# Designing a nanobody against the bacterial transposase InsK

The target is the insertion sequence transposase InsK, possibly a single domain of it: MGRKPRTRLKRTPIEGGKRERRKTEIVQELMTEFSLDLLLKAIKLARWTYYYHLKQLDKTDKDQELKAEIQSIFIEHKGNYGYRRIYLELRNRGYLVNHKRVQGLMKVLNLQAKMRQKRK

The starting nanobody, numbered sequentially like the target, is: DVQLVESGGGLVQAGGSLGLSCAASGTISSDYIAGWYRQAPGKQREMVATSFPDGSTAYADSAKGRFTISRDNAKNTVYLQMNSLKPEDTAVYYCNYQEDSDDDDSEEYWGQGTQVTVSS

Backbone model:
Amino acid sequence: MGRKPRTRLKRTPIEGGKRERRKTEIVQELMTEFSLDLLLKAIKLARWTYYYHLKQLDKTDKDQELKAEIQSIFIEHKGNYGYRRIYLELRNRGYLVNHKRVQGLMKVLNLQAKMRQKRK
Amino acid sequence: DVQLVESGGGLVQAGGSLGLSCAASGTISSDYIAGWYRQAPGKQREMVATSFPDGSTAYADSAKGRFTISRDNAKNTVYLQMNSLKPEDTAVYYCNYQEDSDDDDSEEYWGQGTQVTVSS
């Protein structure tokens, strides 16, 4: 009796996230006309789920802006800037961002700084 | 609530040195990015040095080799040693603390600034 279950790919709730994201967007649009409690009940969206996706929507919008700026800086400096240098430049341009976020976005964009000349 | 107080600014001859310090009061996360910025009259504020939680640092090209940032987490204090000062280093110097978060809403704090004037 040595059968082991195969490893299943663990999925974040991406599909549930899309539906719940869409519901969150609808609630935001209708809050000018109806109360939040009424909307959440009608659309069958838990309050905690609403706030979670509301935060993710704002994060996604800022990610697109940051990605564009990171690409611009990276190209402007011919791929020589790593994430710490790009962080510095973003801060000088008025973005409130930390270096871990910049590093993560550069990975998503498949941007890797050129290595400096080798040392002897 | 966090308050940052810079000190150590003043008048110095070109080629001289100054040490700036920034003491934080209040509750501070143990994981923060500390930075020194400067702003000359009529110019945009620029970051000159950054200390990251992992102990690494980054410098603007204008400061590299002349400025050294360091920190003492036990005293909640960040330092900027400035050597080989030039008249173009004349500015108000601000310290900045930023929470080490990969979220868009990370908190940051600014000091009131300390004037550094480098005469020729």

All structures and changes in binding described here are computed predictions, not experimental observations.

## 1. F52Y, D103I and D104T

What happens when the nanobody takes F52Y in CDR2 along with D103I and D104T in CDR3? The variant ranks lower than the starting design, which remains the incumbent.

Originally, F52 rests against the target's R84, Y87 and H99, D104 forms a salt bridge with target R101, and D103 has no stable partner. The variant cannot be placed reliably on the target, and no single mutation can be blamed.

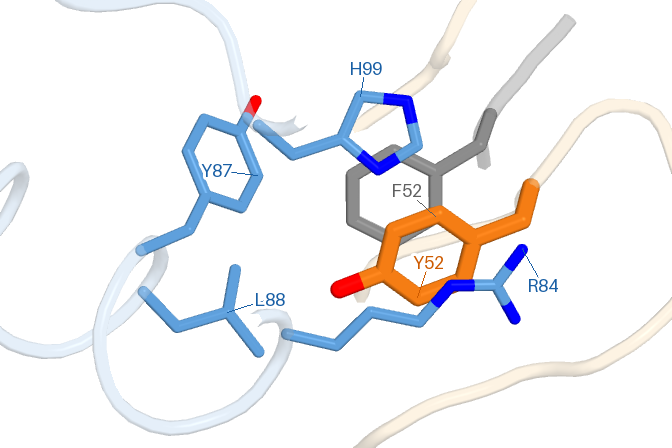
F52Y near target R84, Y87, L88 and H99, with the old side chain gray, the new one orange and target residues blue. Here and below, any dashes link polar atoms that lie close in one sampled model; a bond that most other predictions lack is treated as absent in the text.

## 2. E108H

Can histidine replace a CDR3 glutamate, as in E108H? By the model, this variant is less likely to bind.

E108 forms a salt bridge with target R91. The variant has no dependable pose, but a mostly neutral histidine would presumably give up that attraction.

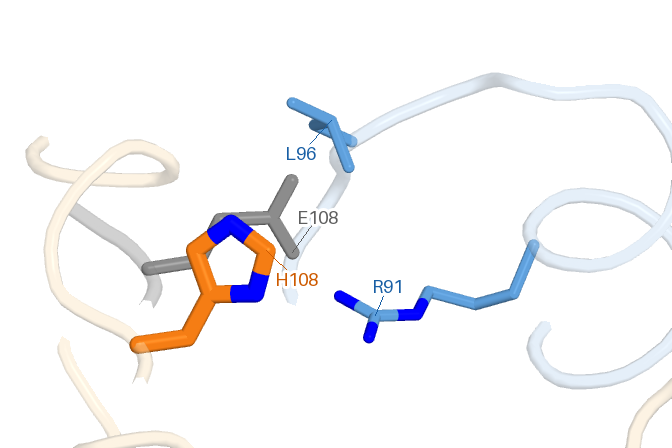
E108H with target R91 and L96.

## 3. S56K and E108D

What if E108D keeps the charge while S56K adds a lysine to CDR2? The result is a predicted loss.

In the incumbent, S56 hydrogen-bonds to target R84, and E108 pairs with target R91. Lysine may repel the first arginine, and the shorter aspartate may fall short of the second. With no trustworthy pose, both ideas remain inferences.

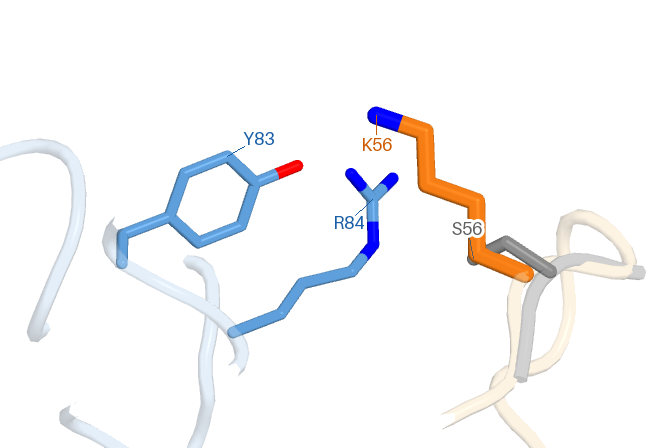
S56K beside target Y83 and R84, with the variant laid onto the earlier design's pose.

## 4. E99P and S106D

How does CDR3 respond to E99P and S106D? The pair comes out behind in the prediction.

Binder E99 only grazes target N98, S106 makes no lasting contact, and the variant's placement is uncertain. The contacts explain little, although proline could alter the loop's shape.

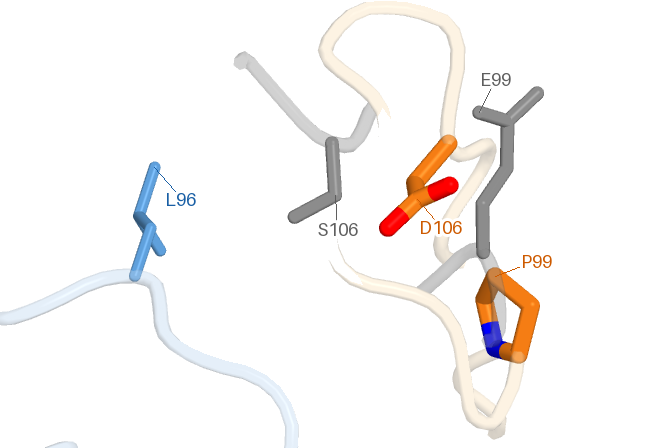
E99P and S106D with target L96.

## 5. F52L, S101W and D104F

What do the hydrophobic replacements F52L, S101W and D104F do together? Predicted affinity is about the same, so the incumbent stays.

L52 meets the target's R84, Y87 and H99 as phenylalanine does, and W101 keeps the backbone hydrogen bond to target N98. F104 gives up the salt bridge with target R101 and lies against target K59 and K62, while binder P53 gains contact with target H99. Gains and losses may cancel.

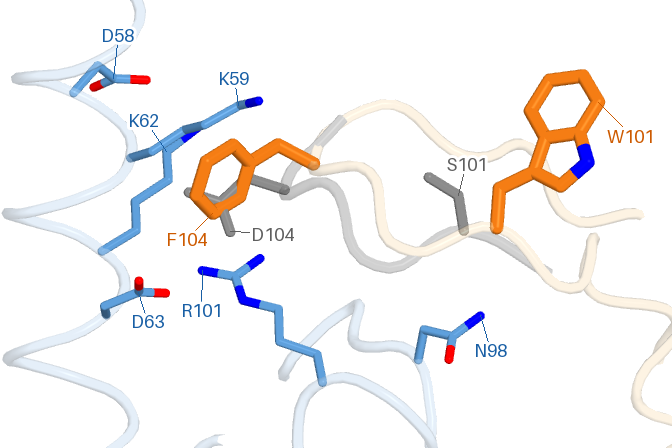
D104F and S101W with target D58, K59, K62, D63, N98 and R101.

## 6. E107N

Does removing a CDR3 charge through E107N matter? The variant ranks about level with the incumbent and is not kept.

Neither glutamate nor asparagine holds a steady contact with the target here, which fits the unchanged ranking.

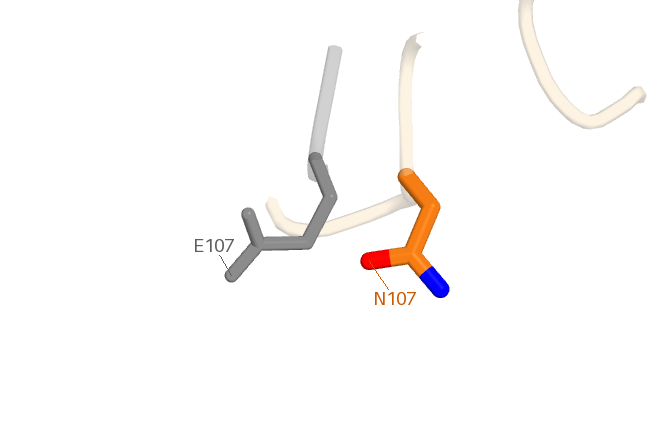
E107N, with no target residue close enough to be drawn.

## 7. D54S

What follows when D54S puts a small neutral residue into CDR2? Predicted affinity is lower.

D54 forms a salt bridge with target R84. The model finds no convincing arrangement for the variant, plausibly because serine cannot supply the negative charge that complements this arginine.

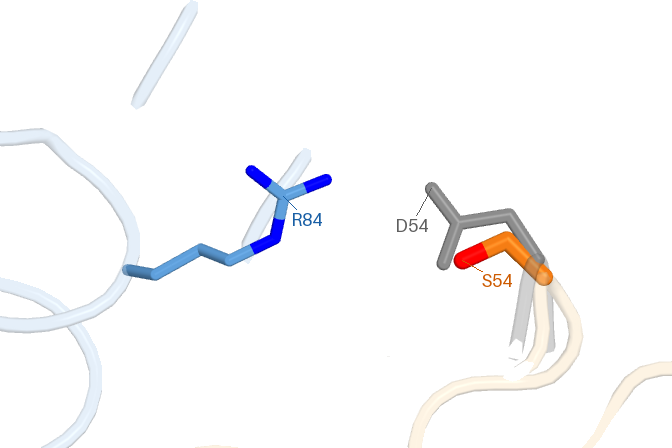
D54S beside target R84, with the variant laid onto the earlier design's pose.

## 8. S101I

How does a branched hydrophobic residue fare in CDR3, with S101I? It brings a predicted gain, and this variant becomes the incumbent.

Position 101 hydrogen-bonds to target N98 through its backbone, whether it holds serine, isoleucine or the earlier tryptophan. The new contact lies elsewhere, a hydrogen bond from binder Q98 to target R91. Isoleucine may therefore act indirectly, by restricting the loop's shape.

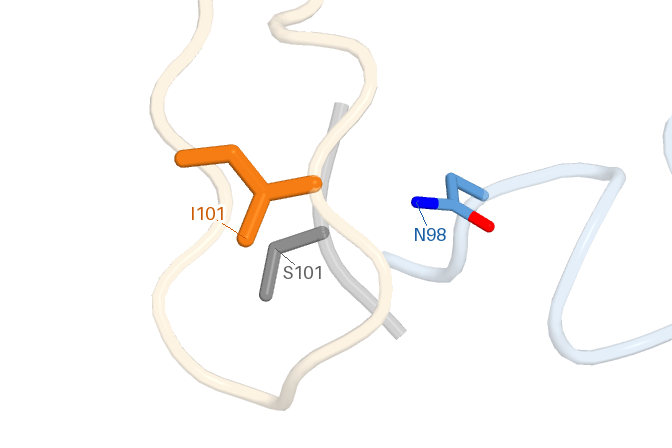
S101I beside target N98.

## 9. S106Y

With I101 in place, what does an aromatic ring from S106Y do? The variant ranks lower and is set aside.

The incumbent's S106 only brushes target L96 and N98. Tyrosine needs much more room, but without a reliable pose the contacts cannot show why it loses here.

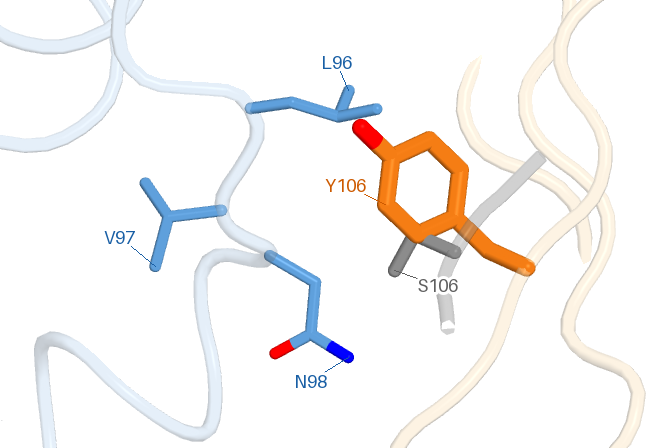
S106Y near target L96, V97 and N98, with the variant laid onto the earlier design's pose.

## 10. E107N

What does E107N do in a nanobody that carries I101? It comes out ahead in the prediction and joins the incumbent.

Position 107 has no persistent target partner before or after, and binder D100 stops packing against target K100. These contacts do not explain the gain. Comparison with variant 6 suggests that the mutation's effect depends on the surrounding sequence.

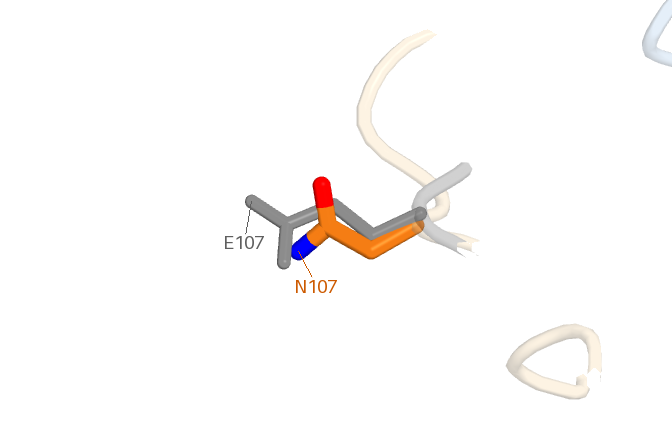
E107N, with no target residue near enough to show.

## 11. I33D, D105V and S106Y

What comes of combining I33D in CDR1 with D105V and S106Y? The prediction is essentially unchanged, and the incumbent stands.

I33 lies against target Y87 and H99, whereas D33 leaves the tyrosine and adds a hydrogen bond to the histidine. V105 skims target N98, where D105 has no steady partner. Y106 spreads across target L96, V97 and N98 and hydrogen-bonds to target R91.

The backbones of binder D102 and D103 gain hydrogen bonds to target N98 and R101, respectively. Possibly offsetting this, binder D61 loses its bond to target Y81, and binder Q98 loses contacts with target R91 and L96.

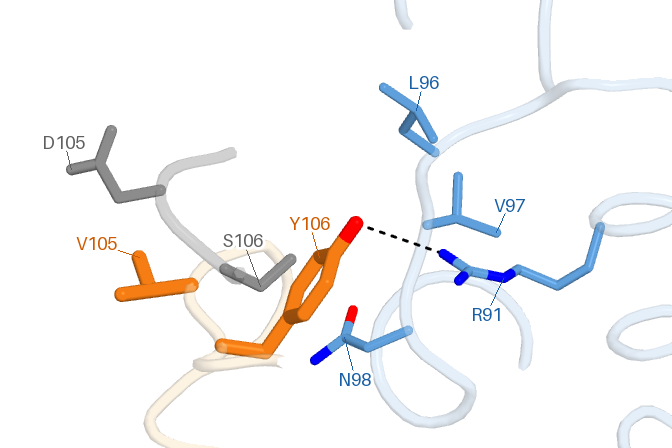
S106Y and D105V with target R91, L96, V97 and N98.

## 12. I33D, D100N and S106Y

And if I33D and S106Y come with D100N instead? This variant is more likely to bind, by the model, and all three mutations are carried forward.

D33 and Y106 make the same contacts as in variant 11, with similar shifts around them. N100 keeps the hydrogen bond to target N98 and packs against target K100 in place of the old salt bridge. Binder D31 now pairs with that lysine.

This handover may help, but the two variants differ at both 100 and 105, so D100N cannot take sole credit.

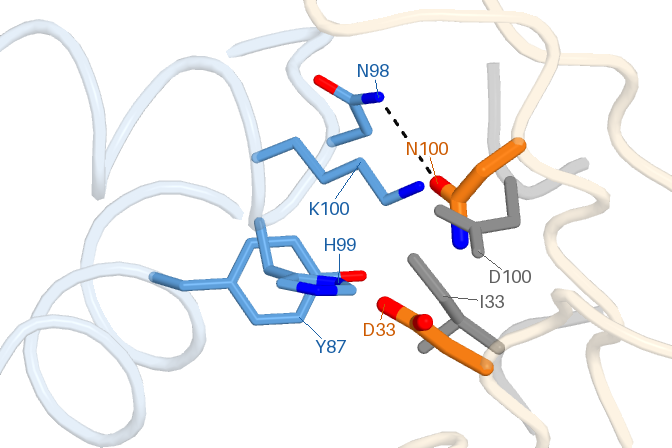
D100N and I33D with target Y87, N98, H99 and K100.

## 13. A58I and D104K

What happens when A58I enlarges a CDR2 side chain and D104K reverses a CDR3 charge? Predicted affinity is higher, and both enter the incumbent.

A58 touches only target R84, while I58 also reaches R85 and L88 on the same helix. Isoleucine plausibly suits the leucine and the arginines' hydrocarbon stems. K104 lies against target R101 despite their like charges, where the incumbent's D104 makes only glancing contact.

Binder Y106 shifts its hydrogen bond from target R91 to the backbone of target V97, and binder Y59 loses its backbone bond to target R85. The two mutations' contributions cannot be separated.

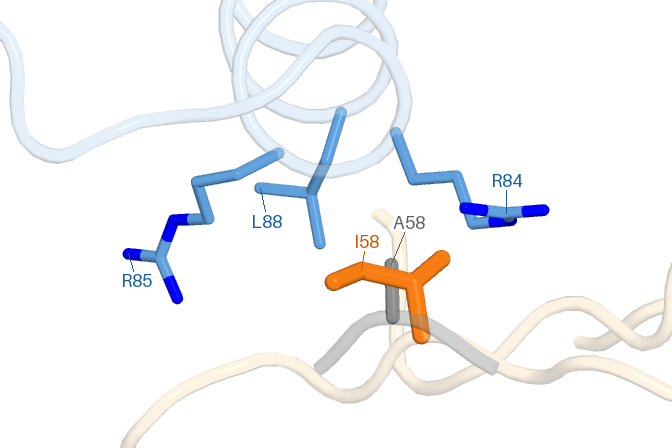
A58I with target R84, R85 and L88.

## 14. D54Y and N96Q

How do D54Y and N96Q fare together? They produce a large predicted loss.

Y54 has no stable contact to replace the salt bridge with target R84, while binder position 96 only grazes target R91 either way. Binder D31 also loses its salt bridge with target K100, and D33 its packing against target H99. Given variant 7, the missing aspartate is the likelier cause, though N96Q may contribute.

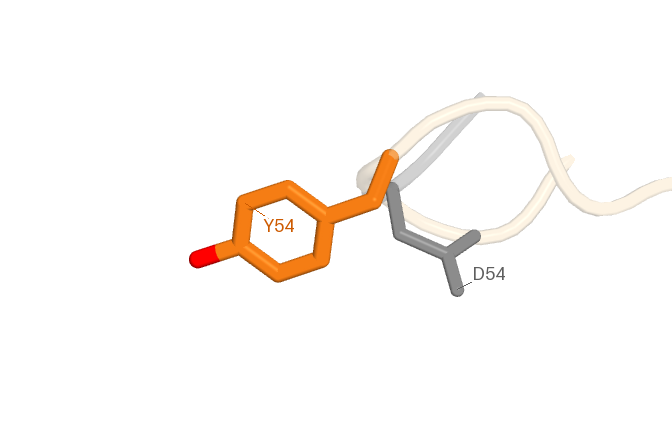
D54Y, with the old binder laid onto the new pose and no target residue close enough to be drawn.

## 15. E108H

What does E108H do in the remodelled CDR3? The variant ranks far lower than the incumbent.

H108 scarcely reaches target R91, and the salt bridge is gone. Binder Q98 gains contacts with target R91 and N98, and binder Y59 bonds to target R85, but these apparently cannot replace the charge pair.

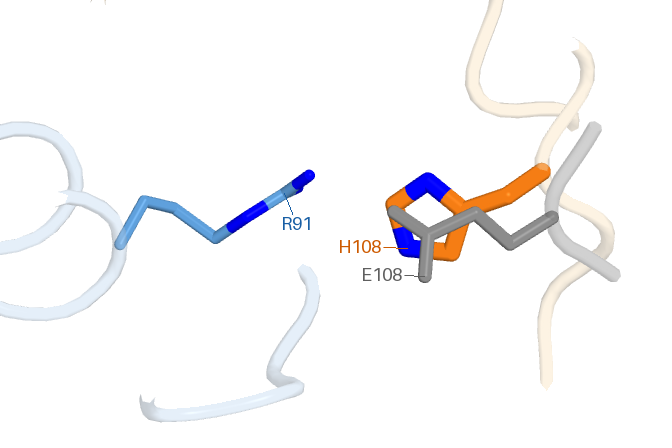
E108H beside target R91.

## 16. S56P

Can CDR2 take a proline, through S56P? The variant comes out far behind in the prediction.

P56 still rests against target R84 but lacks serine's hydrogen bond. Binder D61 loses its salt bridge with target R85, and binder M47 its packing against target Y87 and R91, although other residues gain contacts with target Y87 and L88. Such scattered changes suggest that proline's rigid backbone alters how the nanobody sits.

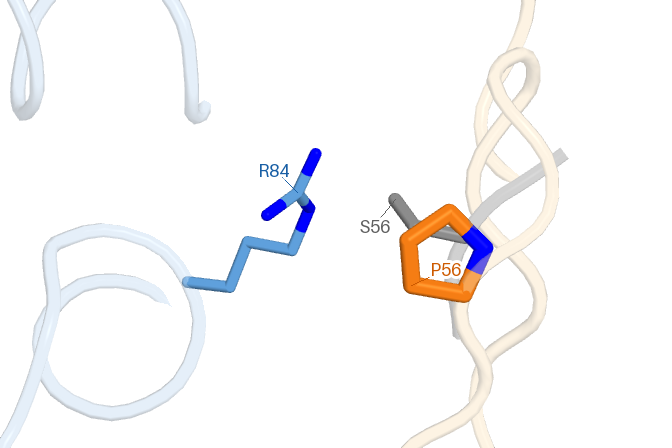
S56P beside target R84.

## 17. S56G and E108H

What if S56G accompanies E108H? Predicted affinity is far lower.

G56 loses the hydrogen bond to target R84, and H108 the salt bridge with target R91. New hydrogen bonds from binder N96 to target R91 and from binder Y106 to the backbone of target L96 do not appear to compensate. Variant 15 suggests that E108H alone could account for the loss.

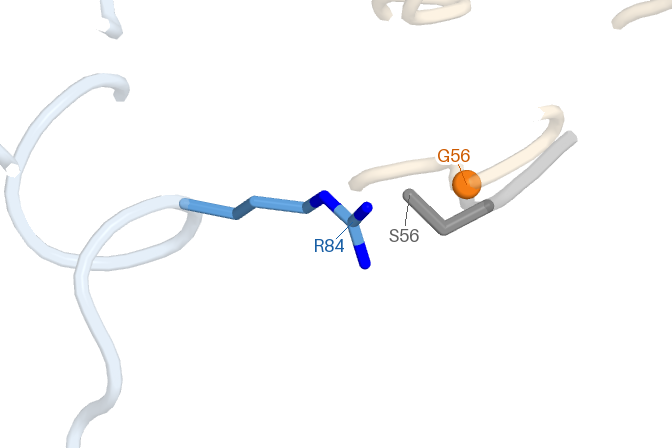
S56G beside target R84.

## 18. S56G

What does S56G do by itself? It ranks about the same as the incumbent, which is retained.

G56 makes only faint contact with target R84, so serine's hydrogen bond and packing seem dispensable. This points to E108H as the cause in variant 17, and to proline's shape rather than the missing hydroxyl in variant 16.

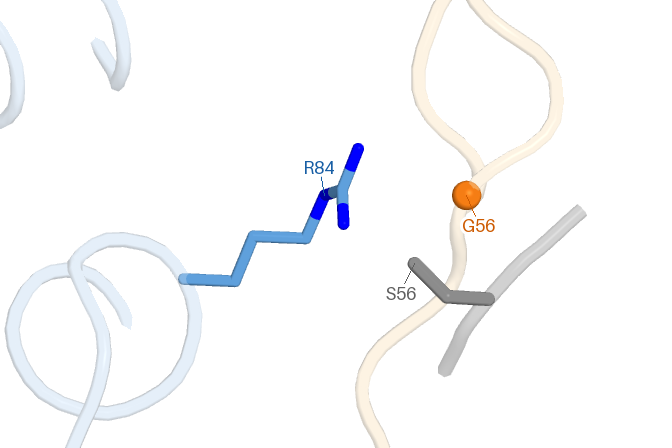
S56G as a single mutation, beside target R84.

## What this target wants from a binder

The best design is variant 13, which carries I33D, A58I, D100N, S101I, D104K, S106Y and E107N. It ranks far higher than the start, and its interface is predicted with confidence.

Its sequence is: DVQLVESGGGLVQAGGSLGLSCAASGTISSDYDAGWYRQAPGKQREMVATSFPDGSTIYADSAKGRFTISRDNAKNTVYLQMNSLKPEDTAVYYCNYQENIDDKDYNEYWGQGTQVTVSS

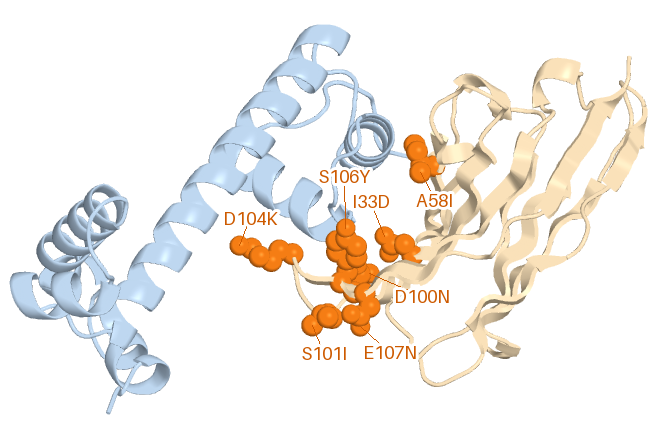
The whole final complex, with the target pale blue, the binder pale orange and side chains that differ from the start as orange spheres.

The predictions favor acidic side chains facing the target's arginine-rich helix, above all binder D54 at target R84 and binder E108 at target R91. Every variant that changes either ranks lower. Binder D61 and D31 extend this pattern to target R85 and K100, though neither is tested directly.

Around these salt bridges, the favored design supplies hydrophobic packing from M47, F52 and I58, which together cover target R84, R85, Y87, L88, R91 and H99. Binder Y37 and Q98 add hydrogen bonds to target R91 and Y87, and binder D33 to target H99. The target's loop from L96 to N98 meets the binder's aromatic Y106, polar N100 and CDR3 backbone, while binder K104 lies along target R101.

Some of these preferences are conditional. Y106 is favored only alongside other mutations, and N107 only once I101 is present. Binder position 56 tolerates serine or glycine, but the predictions argue against proline there, and against trading the acids at 54 and 108 for neutral side chains.